Target, a bacterial MBL fold metallo-hydrolase: MKTLGKIGKVEIGRVYDSSLLGFTAQTWFPKFSREAVKPHEHWLCPDHYDPETGRFPMPVHSWLLKVGNYNVLIDTCMGNDKDRRAFAEMHQLANRYLERLAEHGLQPEDIHFVLCTHLHVDHVGWNTRLVNGRWVPTFPNARYVFSRIEYEAAKAEAADPECAPYLRETFEDSIHPVVESGKMMLVDDLHELFDCLLLRQAPGHSPGHIRIELRSDGDTGVFAGDLLHSPMQVPLWDMSSIVCWDKDMAAAARRDLLEFCADENALLIPGHFEAPYVGRVRRDGDSFALDLGW

Starting minibinder: MVKEYMKRSEKPFKSKKEVIEFAEEVLEKVNLTEEEKEYVKKIKEEIEESPDGDDEESLMKLGMIAMFVYFLLKEVEK

In silico complex, binder last:
Amino acid sequence: MKTLGKIGKVEIGRVYDSSLLGFTAQTWFPKFSREAVKPHEHWLCPDHYDPETGRFPMPVHSWLLKVGNYNVLIDTCMGNDKDRRAFAEMHQLANRYLERLAEHGLQPEDIHFVLCTHLHVDHVGWNTRLVNGRWVPTFPNARYVFSRIEYEAAKAEAADPECAPYLRETFEDSIHPVVESGKMMLVDDLHELFDCLLLRQAPGHSPGHIRIELRSDGDTGVFAGDLLHSPMQVPLWDMSSIVCWDKDMAAAARRDLLEFCADENALLIPGHFEAPYVGRVRRDGDSFALDLGW
Amino acid sequence: MVKEYMKRSEKPFKSKKEVIEFAEEVLEKVNLTEEEKEYVKKIKEEIEESPDGDDEESLMKLGMIAMFVYFLLKEVEK
């Protein structure tokens, strides 16, 4: 395994799929202000924000954990061959995700658990792959762990005849085949895995979004999914994305996450940060500061 | 009426002009809060300032508008 870092005994790696390149901060974050970001440009630029274009990077990648003898993936990115006609960046991709998994010495059969922080299009794609015209589980020996609240919300949304087509497409090609295969495991709030992973409800970005708290040998890390998309949201924690299910709940969940990370000295491990991908949070007056890195 | 504009956002936009006209129609005909109006105006301004073209970047931006407008209108519907 190509290890980026460790939390206690748990080795952590990254499996890159693709990047979302078309977003500007002012359109992604309705509350965005250049004046509010300007004091932070000295540490955000150039890698995390470009003031000339207004763009910020959003890599799409999985976290790979080695927990004892188990291999665990957190989120499964975009996937290949998916029909996403409204979104050119997501449509019928041909990315080298499985080759990058193989660089860790792992084949799809070696994955024991897939944990989804939530069920949005860019977190479930490699749950399945296209084989002979059918969507089949990519990870044939894995249990796929979904929040019950998140799954029920996604299912209900996909059944709504007025939902955006990509929501139905995503459910049908990336979620439902896992269900039909018998590999889904629905969990409730505060579910524990391996005595070191705690799956905590953190709703707002989506109805049943979870954060995954990892504790091992006195070290703590939090896989935050989409509780934030950019390092700029640490000091500007009230800035929720336009795609949040409930922007105020998302901001509250983000603040709670940042307080937890600061107070517990927990490593913040979000879903979409550019290198170095992670950071440590400090309280800074009524807000927070971020030190990028392990 | 909001659902009618949500359905329009599900179809590809073919040009910058189409997106601008759609944004203008939403601003005129949908009962938006002041914050929602300001957001739609920001989107319109960004599209107006972007390069014209049928290239990959231009199509990506049109697809992004569909996603942003969908989420805005879904919130308005609530």

None of these binders was made or assayed, so every structure and outcome is a computed prediction.

What does F68Q, in the binder's fourth helix, do to the starting design?

Prediction: The candidate is a poorer predicted binder. F68 rests against the target's F23, T27, W28 and I242. Glutamine keeps most of that contact and adds hydrogen bonds to T27 and the W28 backbone, but these apparently do not repay placing a polar group in a largely hydrophobic patch. The starting design remains the parent.

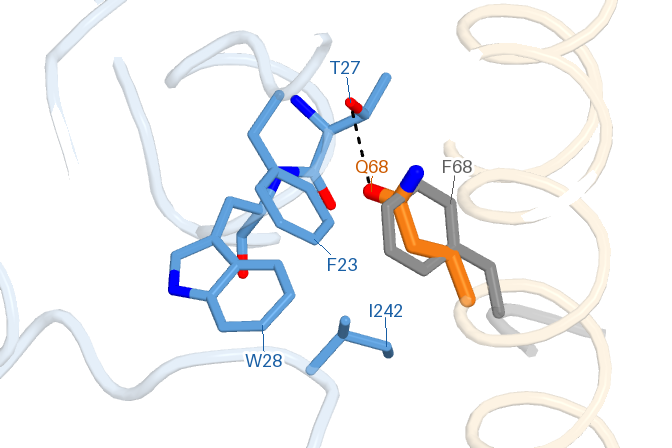
F68Q with target F23, T27, W28 and I242; close-ups show the old side chain in gray, the new in orange and target residues in blue. Here and below, any dashes link polar atoms that lie close in one sampled model; a bond that most other predictions lack is treated as absent in the text.

What if E46K reverses a charge in the binder's third helix?

Prediction: The modelled interface deteriorates sharply. E46 hydrogen-bonds to the target's T24 and Q26, whereas the lysine candidate cannot be placed reliably. A lysine side chain cannot accept hydrogen bonds as glutamate does, which may account for part of the loss.

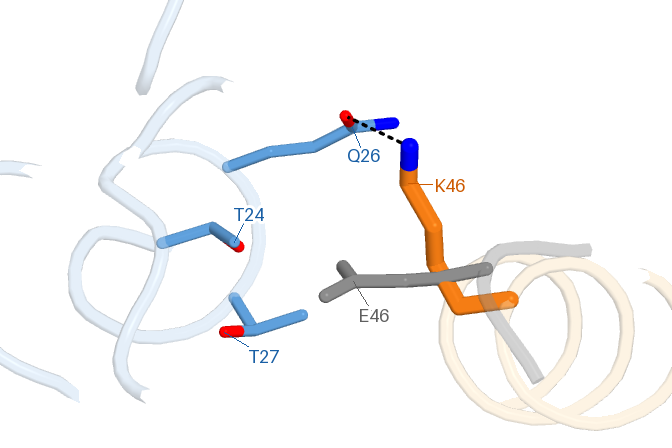
E46K beside target T24, Q26 and T27.

How does the binder fare with K3N+F71V?

Prediction: The pair is expected to hurt. In the first helix, K3N gives up a salt bridge to target E162. In the fourth, the smaller V71 still reaches target I242 and V243, while the binder's K78 loses its hydrogen bond to the backbone of target W245. Either substitution could be responsible.

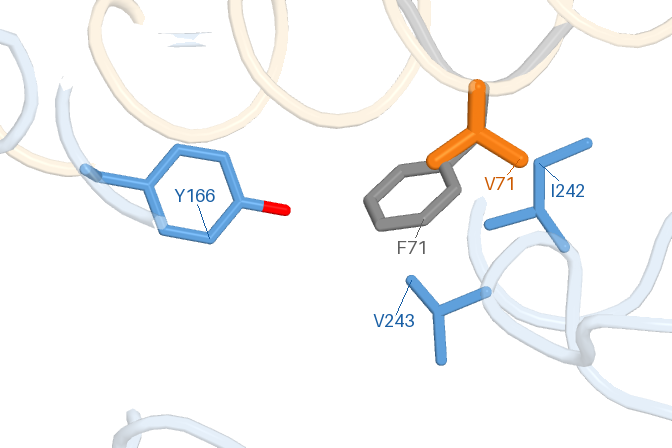
F71V with target Y166, I242 and V243.

What happens with E46M?

Prediction: Modelled binding is reduced. Methionine lies against target T27, and the binder's M64 picks up target F87, but the hydrogen bonds to target T24 and Q26 disappear. Nonpolar contact seems an inadequate exchange at this polar part of the site.

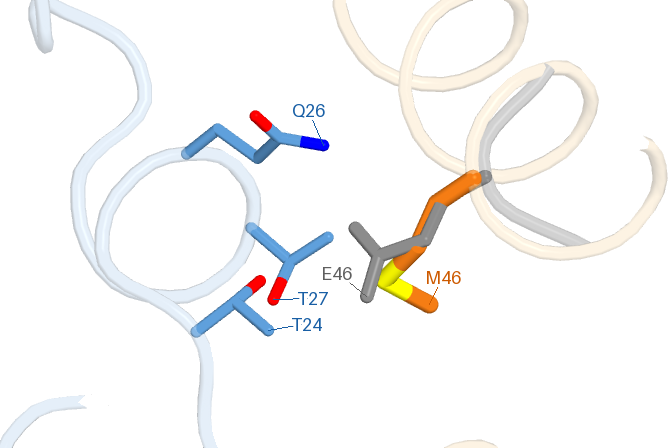
E46M near target T24, Q26 and T27.

What is the effect of K42F+F68Y?

Prediction: This is a much poorer predicted binder, with no dependable placement on the target. In the parent, K42 of the third helix only grazes target Q26, P30 and F32. A ring there might crowd the interface, or the hydroxyl of Y68 might suit its hydrophobic surroundings badly; the two possibilities cannot be separated.

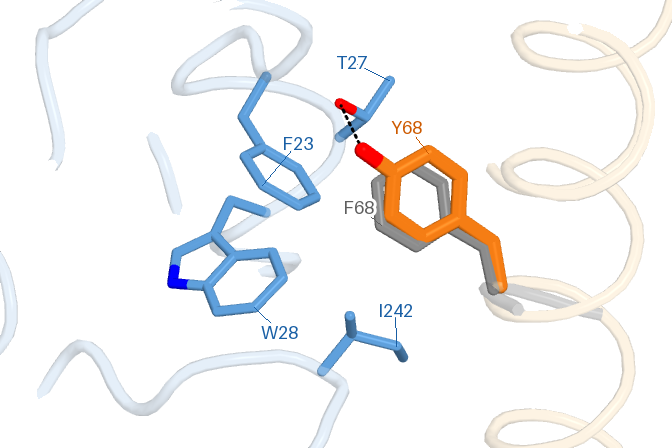
F68Y among target F23, T27, W28 and I242.

And two leucines, K3L+E46L?

Prediction: The modelled interface deteriorates. The candidate's position is too uncertain to describe new contacts. Leucine can reproduce neither the salt bridge from K3 to target E162 nor the hydrogen bonds from E46 to target T24 and Q26, so lost polar interactions are a plausible cause.

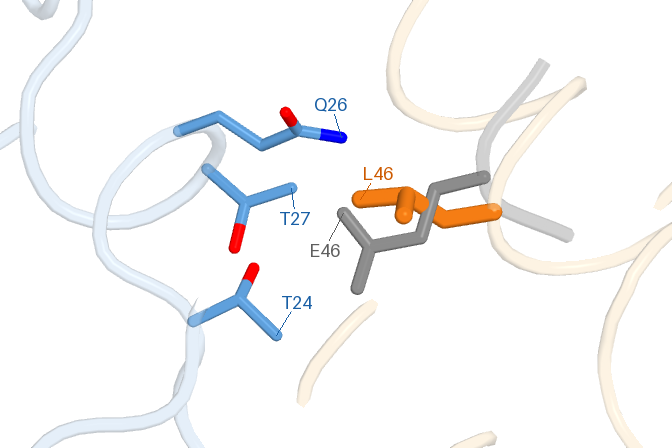
E46L alongside target T24, Q26 and T27.

What follows from Y39I in the binder's third helix?

Prediction: It is expected to hurt badly. Y39 lies against target T27, P30 and I242 and hydrogen-bonds to the T27 backbone. With isoleucine, no trustworthy bound arrangement emerges, perhaps because the shorter, branched side chain lacks both the ring's reach and its hydroxyl.

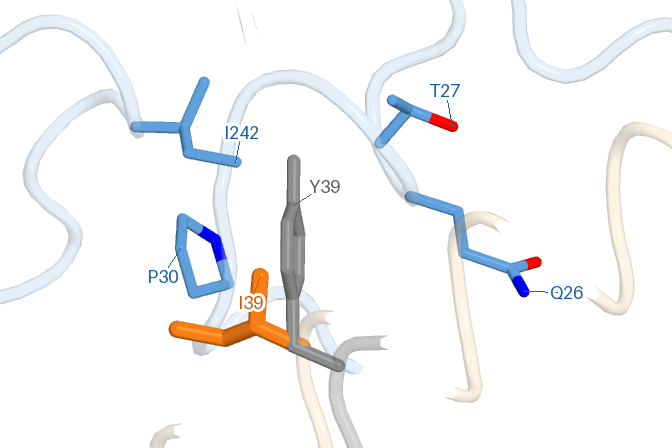
Y39I with target Q26, T27, P30 and I242.

How does E46N+F68K compare with the parent?

Prediction: Computed binding is greatly reduced, and the geometry of the complex is uncertain. Asparagine shortens and neutralizes the side chain serving target T24 and Q26, while lysine would bring a charge toward target F23 and W28. Both could contribute.

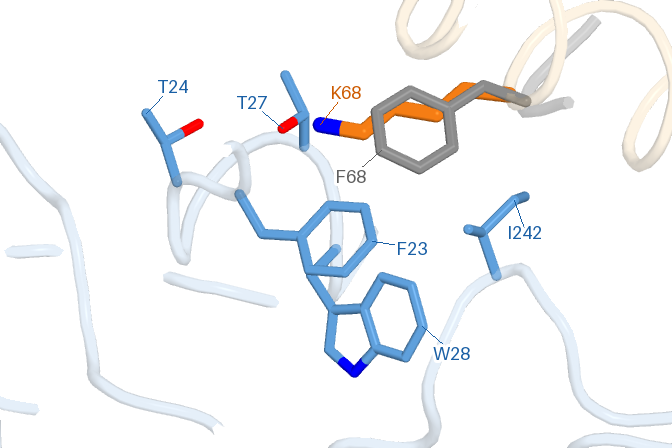
F68K, laid onto the parent's pose, with target F23, T24, T27, W28 and I242.

What about F68L?

Prediction: The candidate is a better predicted binder. Leucine retains contact with target F23, T27 and W28 and lets go of I242. The contacts alone do not explain the gain, though a somewhat smaller side chain that is still hydrophobic may fit more comfortably. F68L is carried forward in the new parent.

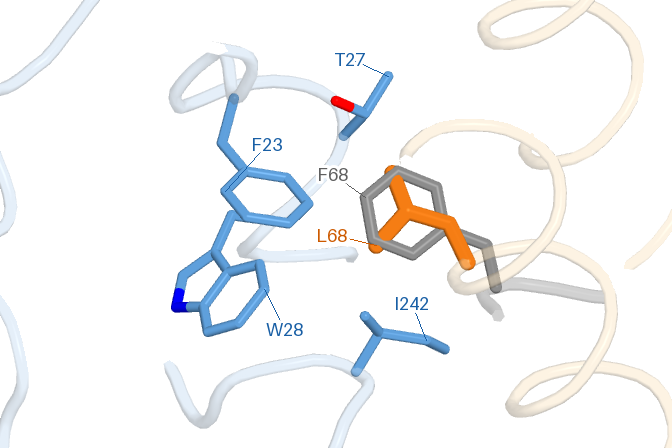
F68L among target F23, T27, W28 and I242.

What does D52Y+K61R do to this parent?

Prediction: The modelled interface improves greatly. Neither original residue has a consistent target contact. Now R61, in the fourth helix, forms a salt bridge with target E89, while the loop residue Y52 just brushes target R55. The binder's M67, F71 and L72 also gain contact with target A86, F87 and I242, respectively. Arginine's broad charged group pairs well with a carboxylate, but neither substitution is tested alone. Both join the parent.

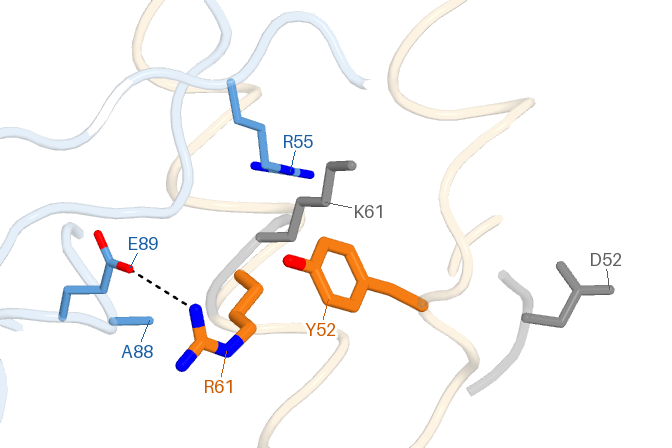
K61R and D52Y with target R55, A88 and E89.

How do the neighbouring substitutions M64Y+I65H turn out?

Prediction: They are expected to hurt considerably. The binder's M64, in the fourth helix, spans target G22, F23, F87, A88 and E89; tyrosine keeps only F23. H65 loses the faint contact that I65 has with target G22. Elsewhere, binder I43 parts from target T27, binder M60 parts from target R85, and binder E46 moves a hydrogen bond from T27 to Q26, suggesting a wider shift. The parent is kept.

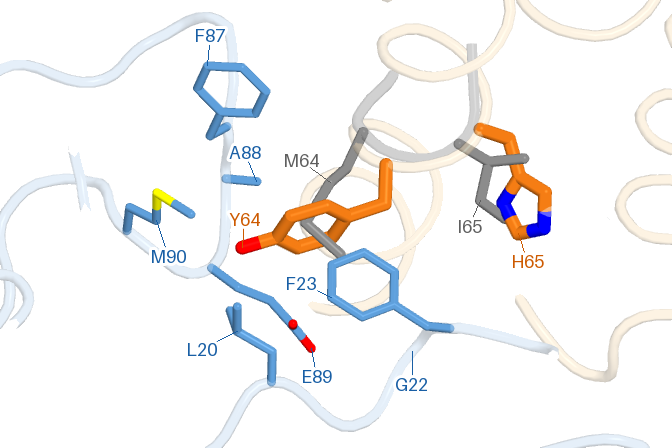
M64Y and I65H with target L20, G22, F23, F87, A88, E89 and M90.

What comes of E10Y+I43V?

Prediction: Modelled binding is improved. Y10, in the first helix, meets target A164 and P165 as glutamate does, and V43, in the third, stays against target T27. Binder E46 gains contact with T27, while binder L68 loses target W28. A ring may suit the nonpolar alanine and proline better than a carboxylate, although the gain cannot be assigned to either substitution. This candidate becomes the parent.

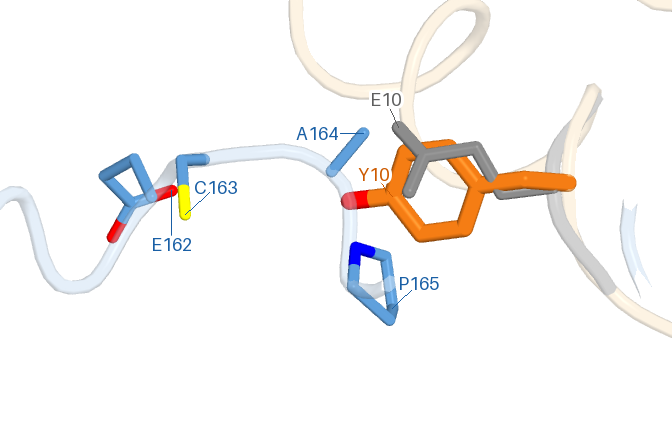
E10Y beside target E162, C163, A164 and P165.

What is the result of F71Y+K78E?

Prediction: Computed binding is essentially unchanged. Y71 keeps target I242 and V243, trading contact with target F87 for a hydrogen bond to target Y166. At the binder's end, E78 loses the bond that lysine makes to the backbone of target W245. Gains and losses may cancel, or may all be small. Neither substitution is adopted.

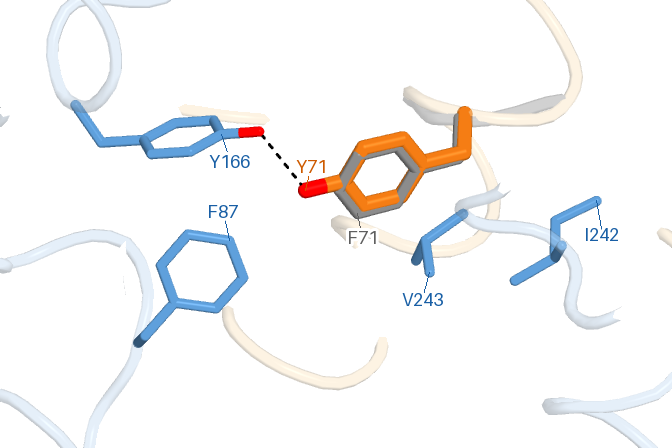
F71Y with target F87, Y166, I242 and V243.

What does M64Y do alone?

Prediction: It makes a poorer predicted binder. Tyrosine holds on to target F23, F87, A88 and E89 and hydrogen-bonds to E89, but loses G22. Meanwhile, binder R61 loses its salt bridge to E89, and binder M67 and E46 no longer rest against target F87 and T27, respectively. The rigid ring seems to disturb interactions that flexible methionine accommodates.

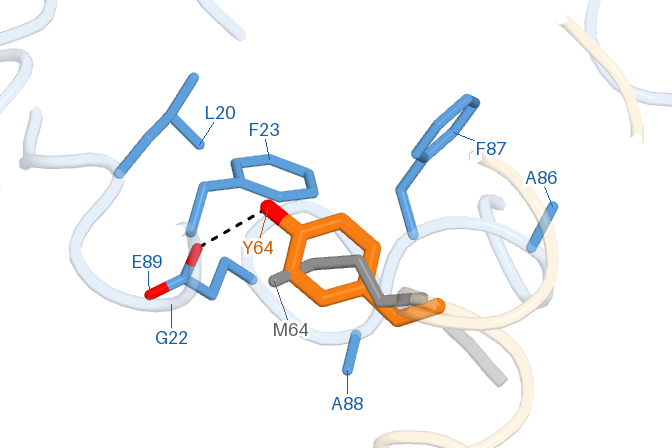
M64Y among target L20, G22, F23, A86, F87, A88 and E89.

How does the interface respond to M64L+L68V?

Prediction: The modelled interface deteriorates severely. L64 reaches only target F23 and E89, and V68 leaves target F23 and T27 for I242. Among other losses, binder K7 gives up a salt bridge to target E162. Both replacements are hydrophobic but shorter, which suggests that reach and shape matter at one or both positions.

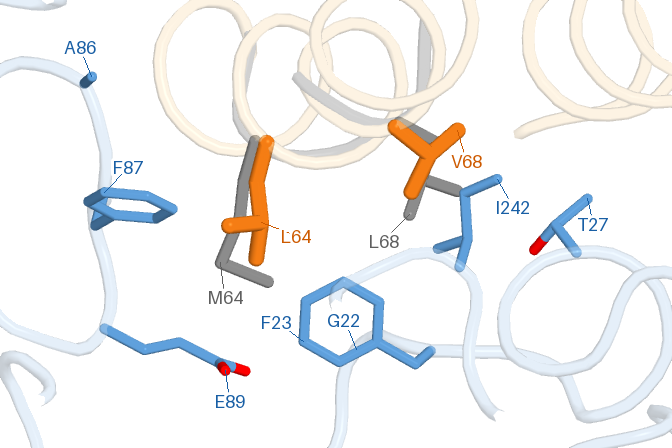
M64L and L68V with target G22, F23, T27, A86, F87, E89 and I242.

What if the fourth helix takes F71Y+E75Y?

Prediction: The pair is expected to make little difference. Y71 again exchanges target F87 for a hydrogen bond to target Y166. Y75 replaces a salt bridge to target K247 with contact against target I242 and K247 and a hydrogen bond to the backbone of target C244. The new interactions appear worth about as much as the old, and the parent stays.

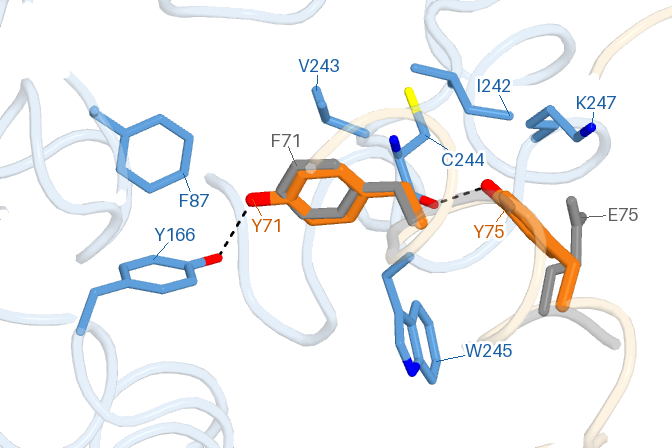
F71Y and E75Y with target F87, Y166, I242, V243, C244, W245 and K247.

Where does V43S+M60F leave the design?

Prediction: It is a far poorer predicted binder. Serine only skims target T27, where valine sits snugly. F60, in the fourth helix, meets target R85, A88 and H91 just as methionine does, and binder L68 gains target W28 and I242. Lost nonpolar contact with T27 or an awkward ring could be responsible, but the contacts do not readily explain so large a drop.

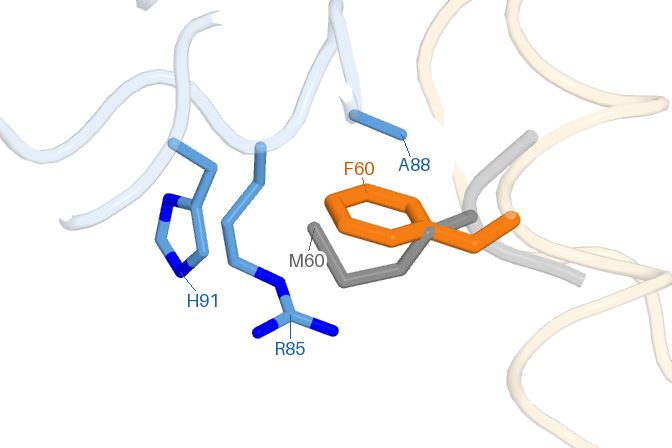
M60F beside target R85, A88 and H91.

The best design overall carries E10Y+I43V+D52Y+K61R+F68L and is a far better predicted binder than the start, with a confidently modelled interface.

Its sequence: MVKEYMKRSYKPFKSKKEVIEFAEEVLEKVNLTEEEKEYVKKVKEEIEESPYGDDEESLMRLGMIAMLVYFLLKEVEK

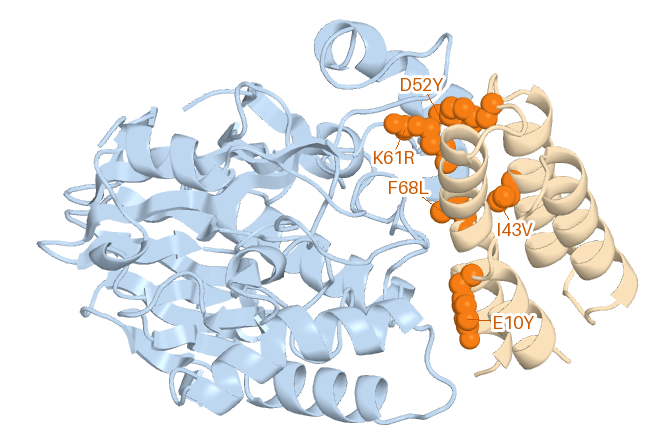
The whole final complex, with the target in pale blue, the binder in pale orange and side chains that differ from the start as orange spheres.

What does this target want from a binder?

The predictions favor a hydrophobic face on the binder's fourth helix, where M60, M64, M67, L68, F71 and L72 cover the target around F23, R85 to E89, I242 and V243. Flexible methionine is preferred at binder position 64, and leucine at 68. On the binder's third helix, they favor Y39, whose ring and hydroxyl both engage target T27, and E46, which hydrogen-bonds to target T24 and T27, probably with a nonpolar residue at 43 between them.

Around this core, the best model pairs binder R61 with target E89, K7 with target E162, K74 with target E157 and E75 with target K247, and lays binder Y10 against target A164 and P165. R61 and Y10 each come with a second substitution, so their individual worth is uncertain. Binder positions 75 and 78 appear more tolerant, at least alongside F71Y.

The predictions argue against isoleucine at binder position 39, a positive or nonpolar side chain at 46, tyrosine at 64, a polar side chain at 68, and shortening 64 and 68 together. An added hydrogen bond is not expected to help by itself when it costs hydrophobic fit or an existing salt bridge.